The target was a DUF4398 domain-containing protein from Fibrobacter, and the sequence used may be a single domain of it.

Target sequence: MKAMYIASSIALTALLALTGCAGNKNTSTRSLGQAEATMTLANDSKLDAATTASAAAKLDSAKALQADGEEEQAQALAEQADLEVRLALATAERDQVKKENEKVENELRADVERKLIYQSILDKETKKEGK

Starting nanobody (VHH): QVQLQESGGGLVQAGGSLRLSCAVSGSITFIASMGWYRQAPGKQREFVASITSDGLIVYRDSVKGRFTISRDNAKNTVYLQMNSLKPEDTAVYYCNALGIPPSNTRAVYNYWGQGTQVTVSS

Here is the predicted structure of the unmutated complex.
């Protein structure tokens, strides 16, 4: 099936794992399915592809190893990919919260600065009139 | 248009060595992994080795200890040093890269070379 490799997404590879999930003889199938589901979640959360690309590479190797019957390596790579994607999701959430906190802090600093300028103008005006 | 160009294939006697090279050219934002697959006549393409951008190296069991994959980041080139070659290593060897093109930064794509023939005689 040579025609499909020019433009495949990680999400499309997740669908293939669902079709193969029946046998005890494929000990890596559960781990591959879980990693692909987590990758789909990352795509749905609009994570940058660069953030999950290493995990995608590990998933591709795991699928190839599973096809070759190398179940232990395939399982280990799939588990590692799953953890990497979960870390990427958690990191993206933390970065978003941090960005929002910085925005609020910057708005507060701008407000305080405006109040200090206004107070300075008011003090100068009061000083002129007091005498 | 990303292009992968393999070189270094040829005919060698059993027990001999070959070194394959694959250079990536064209517009690609990020290369997550590079690797090698092979396909013997009448068989499905099978995984040989890969190296990820974070340095993880994976080999199929049948080539461990005989093959060594390495990467030159400055040249966007992957190498496969093949030692102690056996007749069963005879195949067309395909370079593979998993990468992110500038045209779609939300997707990771598989890119393939045209293949280079490795023939190991008895």

The site on the target was mostly helical: an alanine-rich stretch from Ala49 to Asp68, a loop carrying Glu70, and then Gln73 and Leu77. Numbering is sequential along each chain and follows no antibody scheme. All structures and outcomes here were predicted computationally, and none was verified by measurement.

## Design 1: Ala32→Gly

Binder Ala32, in CDR1, rested against target Ala53. When Ala32→Gly was modeled, the complex was greatly destabilized relative to the parent sequence, meaning the best design so far. No reliable pose emerged, which suggested that the lost methyl group had helped seat the loop on the helix.

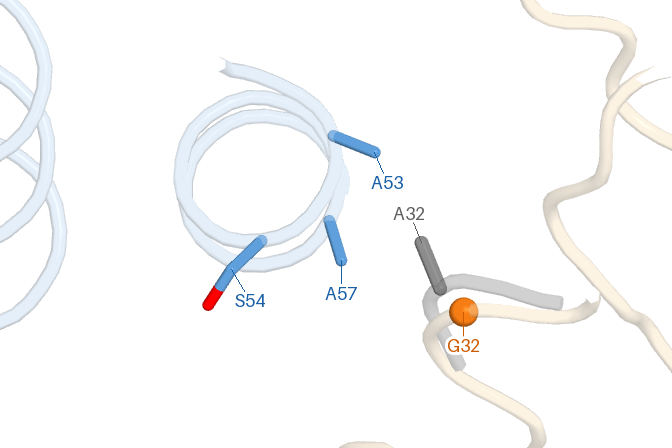
Ala32→Gly laid onto the parent's pose, with the old side chain gray, the new residue orange, and target Ala53, Ser54 and Ala57 blue. The close-ups each come from a single predicted structure, whose polar contacts are dashed; a bond that most other predictions lack is treated as absent in the text.

## Design 2: Arg106→Gly

Binder Arg106, in CDR3, only grazed target Asn43, Lys46 and Ala49. Variant Arg106→Gly, assessed against the target, showed a large loss in predicted affinity. Glycine kept just a faint contact with Ala49. Such light contacts hardly explained the loss, and added loop flexibility may have contributed.

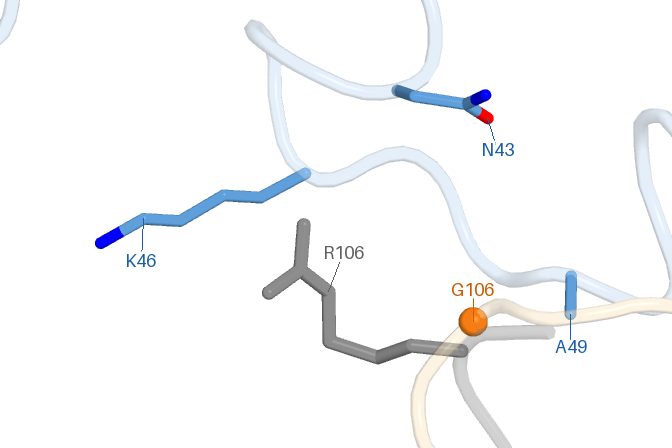
Arg106→Gly with target Asn43, Lys46 and Ala49.

## Design 3: Thr105→Trp

Binder Thr105, in CDR3, shared a backbone-to-backbone hydrogen bond with target Ala49. Our model suggested that Thr105→Trp hindered recognition of the target. Tryptophan kept that bond and leaned on target Asp48. Elsewhere, binder Leu98 reached target Asp60, while binder Phe47 lost its packing against target Ser61, so the bulky ring may have disturbed the wider fit.

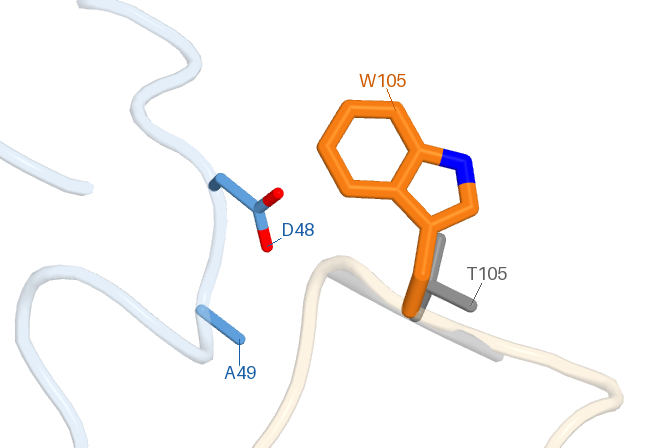
Thr105→Trp with target Asp48 and Ala49.

## Design 4: Ala107→His

Binder Ala107, in CDR3, brushed target Ala49. Per the model, binding after Ala107→His moved neither clearly up nor down, and the parent sequence was kept. Histidine made the same marginal contact, so the position seemed to have room to spare.

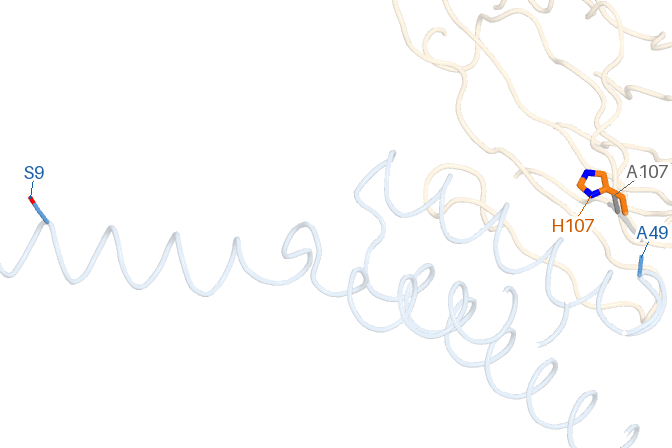
Ala107→His with target Ser9 and Ala49.

## Design 5: Ala32→Phe

This mutation put an aromatic ring where binder Ala32 met target Ala53. Taken alone, the Ala32→Phe variant was expected to bind far less tightly than the parent sequence. It could not be placed with confidence, probably because the ring did not fit so close to the helix.

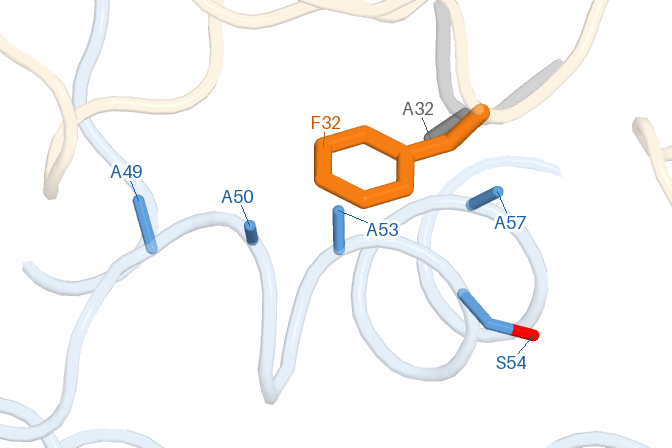
Ala32→Phe laid onto the parent's pose, with target Ala49, Ala50, Ala53, Ser54 and Ala57.

## Design 6: Ser33→Arg

Binder Ser33, in CDR1, lay just within reach of target Ala57. The modeled interaction of the Ser33→Arg variant lost much strength against the parent sequence. Arginine lay along target Ala57 and Ser61, hydrogen-bonded to Ser61 and formed a salt bridge with Asp60, but binder Phe47 no longer packed against Ser61. The cost of accommodating a long, charged side chain may have outweighed the new bonds.

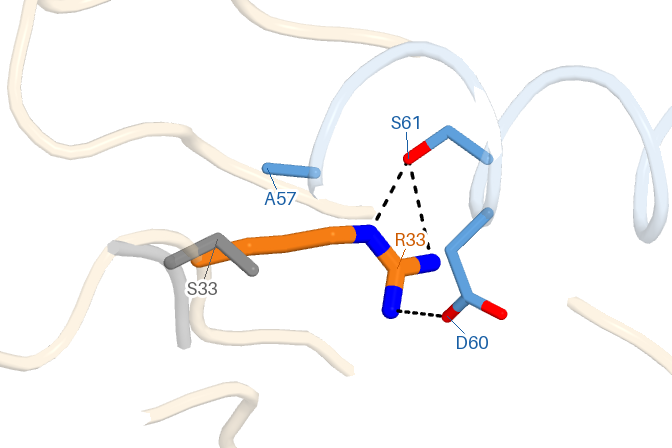
Ser33→Arg with target Ala57, Asp60 and Ser61.

## Design 7: Val58→Thr

Binder Val58, in CDR2, sat against target Leu77. When Val58→Thr was modeled, the complex was essentially unaffected, and the mutation was not kept. Threonine preserved the contact, probably because it shares valine's branched shape. A new backbone hydrogen bond between binder Phe47 and target Asp68 brought no evident benefit.

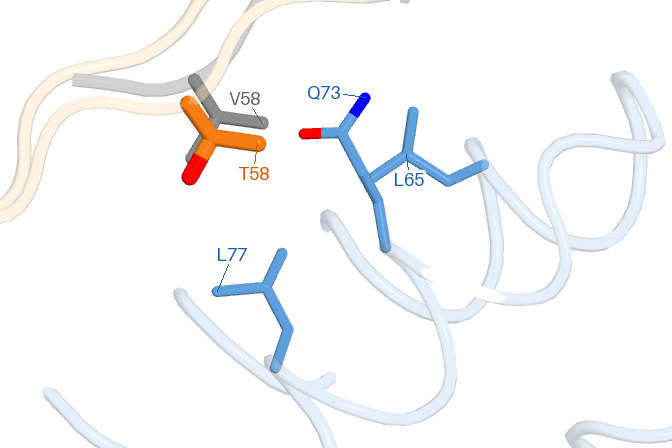
Val58→Thr with target Leu65, Gln73 and Leu77.

## Design 8: Tyr109→Phe

Binder Tyr109, in CDR3, had no lasting contact with the target. Variant Tyr109→Phe showed no real change in predicted affinity and was not carried forward. Phenylalanine also stayed off the target, so the hydroxyl appeared dispensable. Binder Phe47 again gained the backbone bond to target Asp68, and binder Arg106 settled against target Lys46.

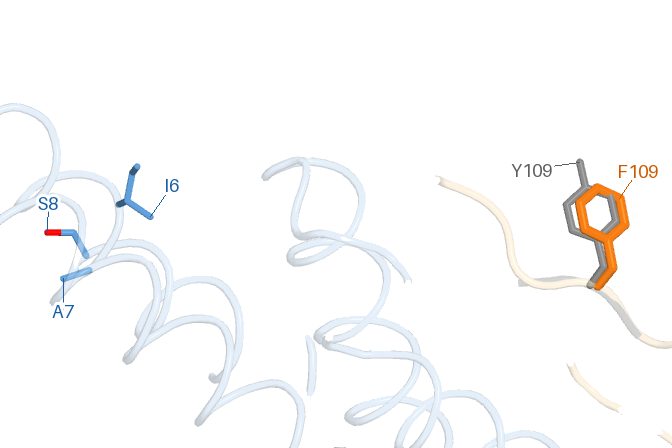
Tyr109→Phe with target Ile6, Ala7 and Ser8.

## Design 9: Asp54→Gly

Binder Asp54, in CDR2, formed a salt bridge with target Lys58 while lying near the like-charged target Glu84. Our model suggested that Asp54→Gly severely hindered recognition. Glycine held no steady contact and the binder shifted, losing the packing of its Phe47 on target Ser61 and the backbone hydrogen bond between its Tyr59 and target Gln73. The salt bridge had probably helped fix the binder's orientation.

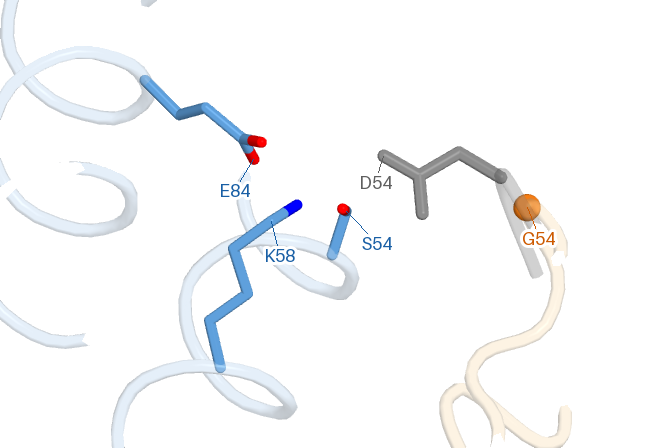
Asp54→Gly with target Ser54, Lys58 and Glu84.

## Design 10: Ser50→Gly

Binder Ser50, in CDR2, hydrogen-bonded to target Ser61. Per the model, binding after Ser50→Gly moved sharply downward from the parent sequence. With no dependable pose, the cause stayed open: it could have been the missing hydroxyl, lost side-chain volume or a looser backbone.

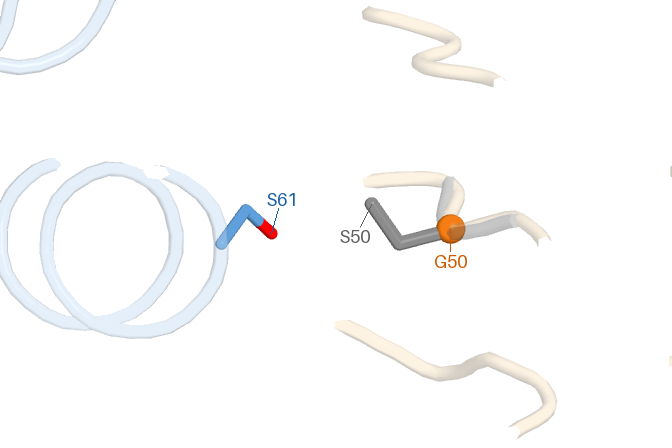
Ser50→Gly laid onto the parent's pose, with target Ser61.

## Design 11: Asp54→Asn

Here a neutral amide replaced binder Asp54, the partner of target Lys58. Taken alone, the Asp54→Asn variant was predicted to bind much less tightly than the parent sequence, and its placement was uncertain. Asparagine is about the size of aspartate, so this result and the glycine one both pointed to the negative charge as the useful feature.

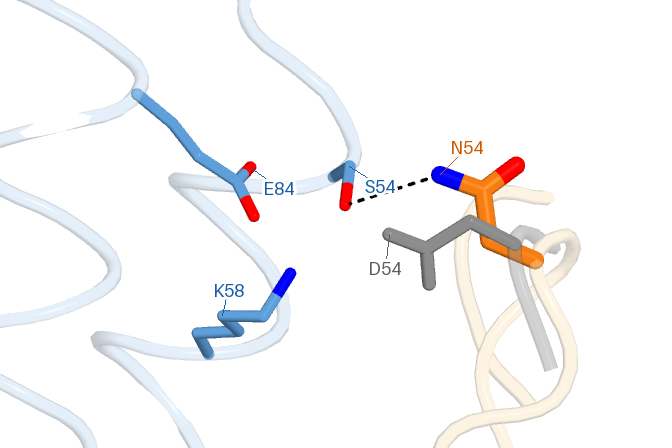
Asp54→Asn with target Ser54, Lys58 and Glu84.

## Design 12: Ala32→Asn

Binder Ala32, which touched target Ala53, was given a mid-sized polar side chain. The computed interaction of the Ala32→Asn variant lost a great deal of strength against the parent sequence, and no trustworthy pose was found. With glycine, phenylalanine and asparagine all disfavored, the spot appeared to suit a small nonpolar group.

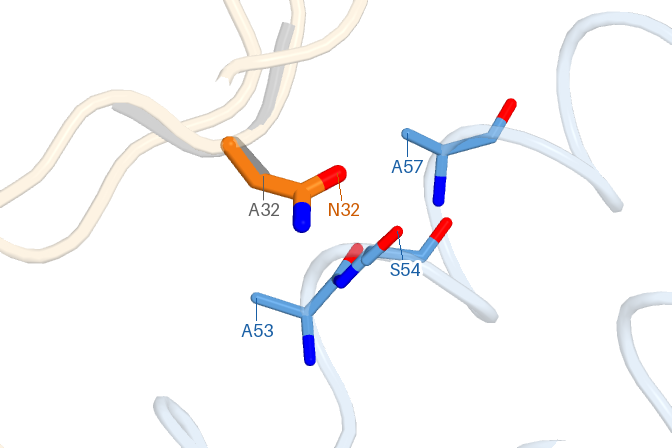
Ala32→Asn laid onto the parent's pose, with target Ala53, Ser54 and Ala57.

## Design 13: Leu98→Glu

Binder Leu98, in CDR3, covered target Ala56 and Ala57. When Leu98→Glu was modeled, the complex was stabilized, and the variant became the parent sequence.

Glutamate packed against target Ala57 and Asp60, although two nearby acids would normally repel. Binder Thr52 gained contact with target Lys58, and binder Phe47 gained the backbone bond to target Asp68, which had not sufficed in designs 7 and 8. The hydrogen bond from binder Ser50 to target Ser61 disappeared, suggesting that it was not essential in itself. A small resettling of the interface may have helped, but the contacts did not clearly explain the gain.

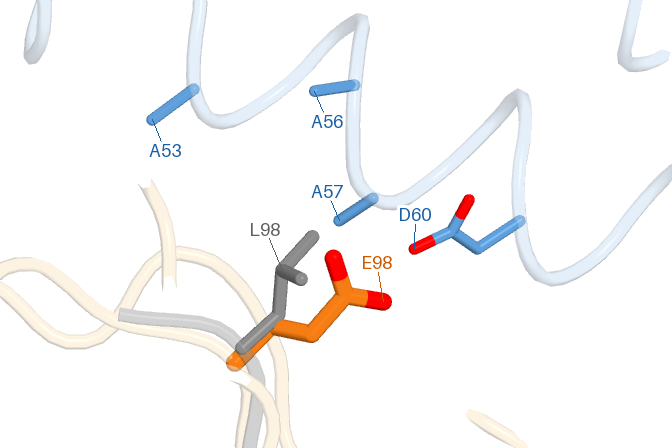
Leu98→Glu with target Ala53, Ala56, Ala57 and Asp60.

## Design 14: Phe30→Trp

Binder Phe30, in CDR1, lay against target Ala53. Variant Phe30→Trp, built on the new parent sequence, showed a steep loss in predicted affinity. No convincing pose remained, and the larger ring had plausibly crowded the patch that binder Ala32 also occupied.

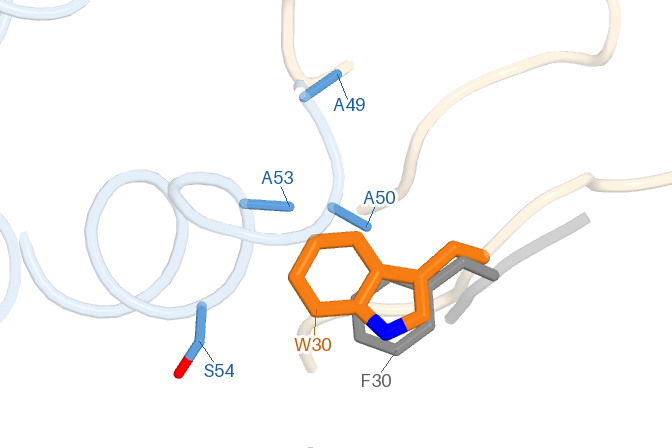
Phe30→Trp laid onto the parent's pose, with target Ala49, Ala50, Ala53 and Ser54.

## Design 15: Thr52→Phe

Binder Thr52, in CDR2, contacted target Lys58. Our model suggested that Thr52→Phe enhanced recognition, and the mutation joined Leu98→Glu in the parent sequence.

The ring spread across target Ala57, Lys58, Ser61 and Leu77. Covering this largely nonpolar surface, including the lysine's hydrocarbon stem, probably outweighed two losses: the packing of binder Ile100 on target Ala50, and the hydrogen bond from binder Asn110 to target Asp60.

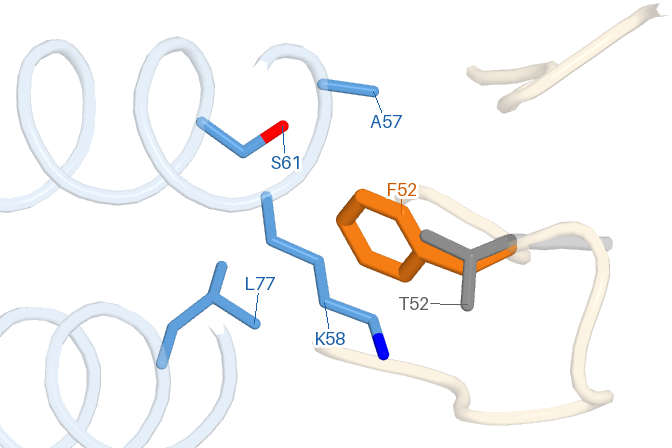
Thr52→Phe, with the previous binder laid onto the new pose, beside target Ala57, Lys58, Ser61 and Leu77.

## Design 16: Arg106→Lys

In the parent sequence, binder Arg106 now lay against target Lys46 and hydrogen-bonded to the backbone of target Leu47. Per the model, binding after Arg106→Lys stayed about level, so arginine was kept. Lysine lost both contacts and only skimmed target Ala49. Given the glycine result, a long, positive side chain, or simply a less flexible backbone, seemed to matter more than those contacts.

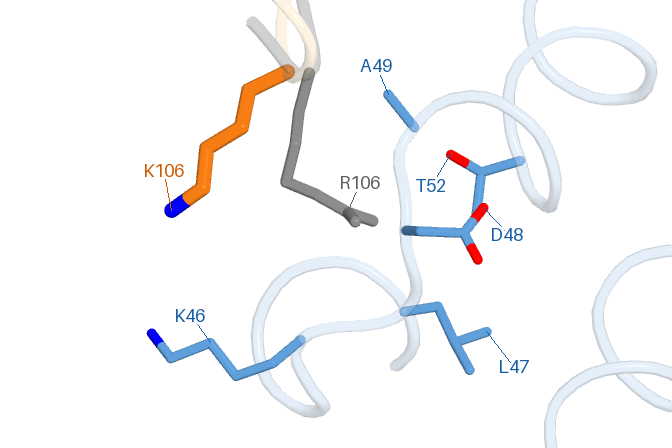
Arg106→Lys with target Lys46, Leu47, Asp48, Ala49 and Thr52.

## Final design and the target's preferences

The best design was Leu98→Glu/Thr52→Phe. It was predicted to bind far better than the starting nanobody, with a confidently modeled interface.

Final sequence: QVQLQESGGGLVQAGGSLRLSCAVSGSITFIASMGWYRQAPGKQREFVASIFSDGLIVYRDSVKGRFTISRDNAKNTVYLQMNSLKPEDTAVYYCNAEGIPPSNTRAVYNYWGQGTQVTVSS

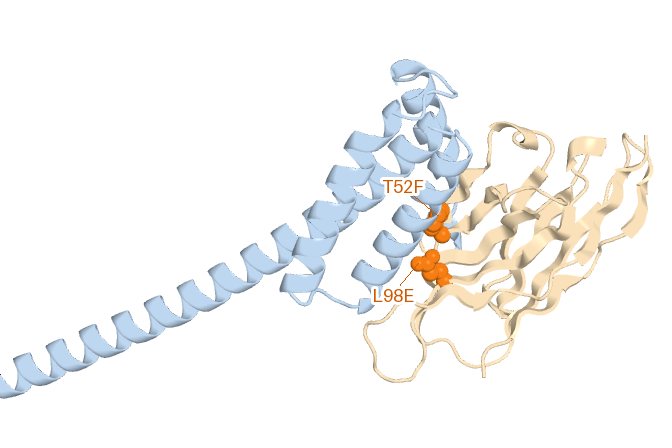
The whole final complex, with the target pale blue, the binder pale orange, and the Leu98→Glu/Thr52→Phe side chains as orange spheres.

The predictions favored a close nonpolar fit around target Ala53, made by binder Phe30 and Ala32 alongside Ile100 and Val108. In CDR2 they favored an aromatic ring at 52, a negative charge at 54 facing target Lys58, serine over glycine at 50, and either valine or threonine at 58 against target Leu77. In CDR3 they preferred glutamate to leucine at 98, for unclear reasons, accepted arginine or lysine at 106, and tolerated the mutations tried at 107 and 109.

In the binder's framework, Phe47 covered target Ser61, Ala64 and Leu65, and binder Arg60 formed salt bridges with target Asp68 and Glu70, though neither position was varied.

The predictions argued against glycine at binder positions 32, 50, 54 and 106, against neutralizing 54, and against the larger side chains tried at 30, 32, 33 and 105, even where these added contacts.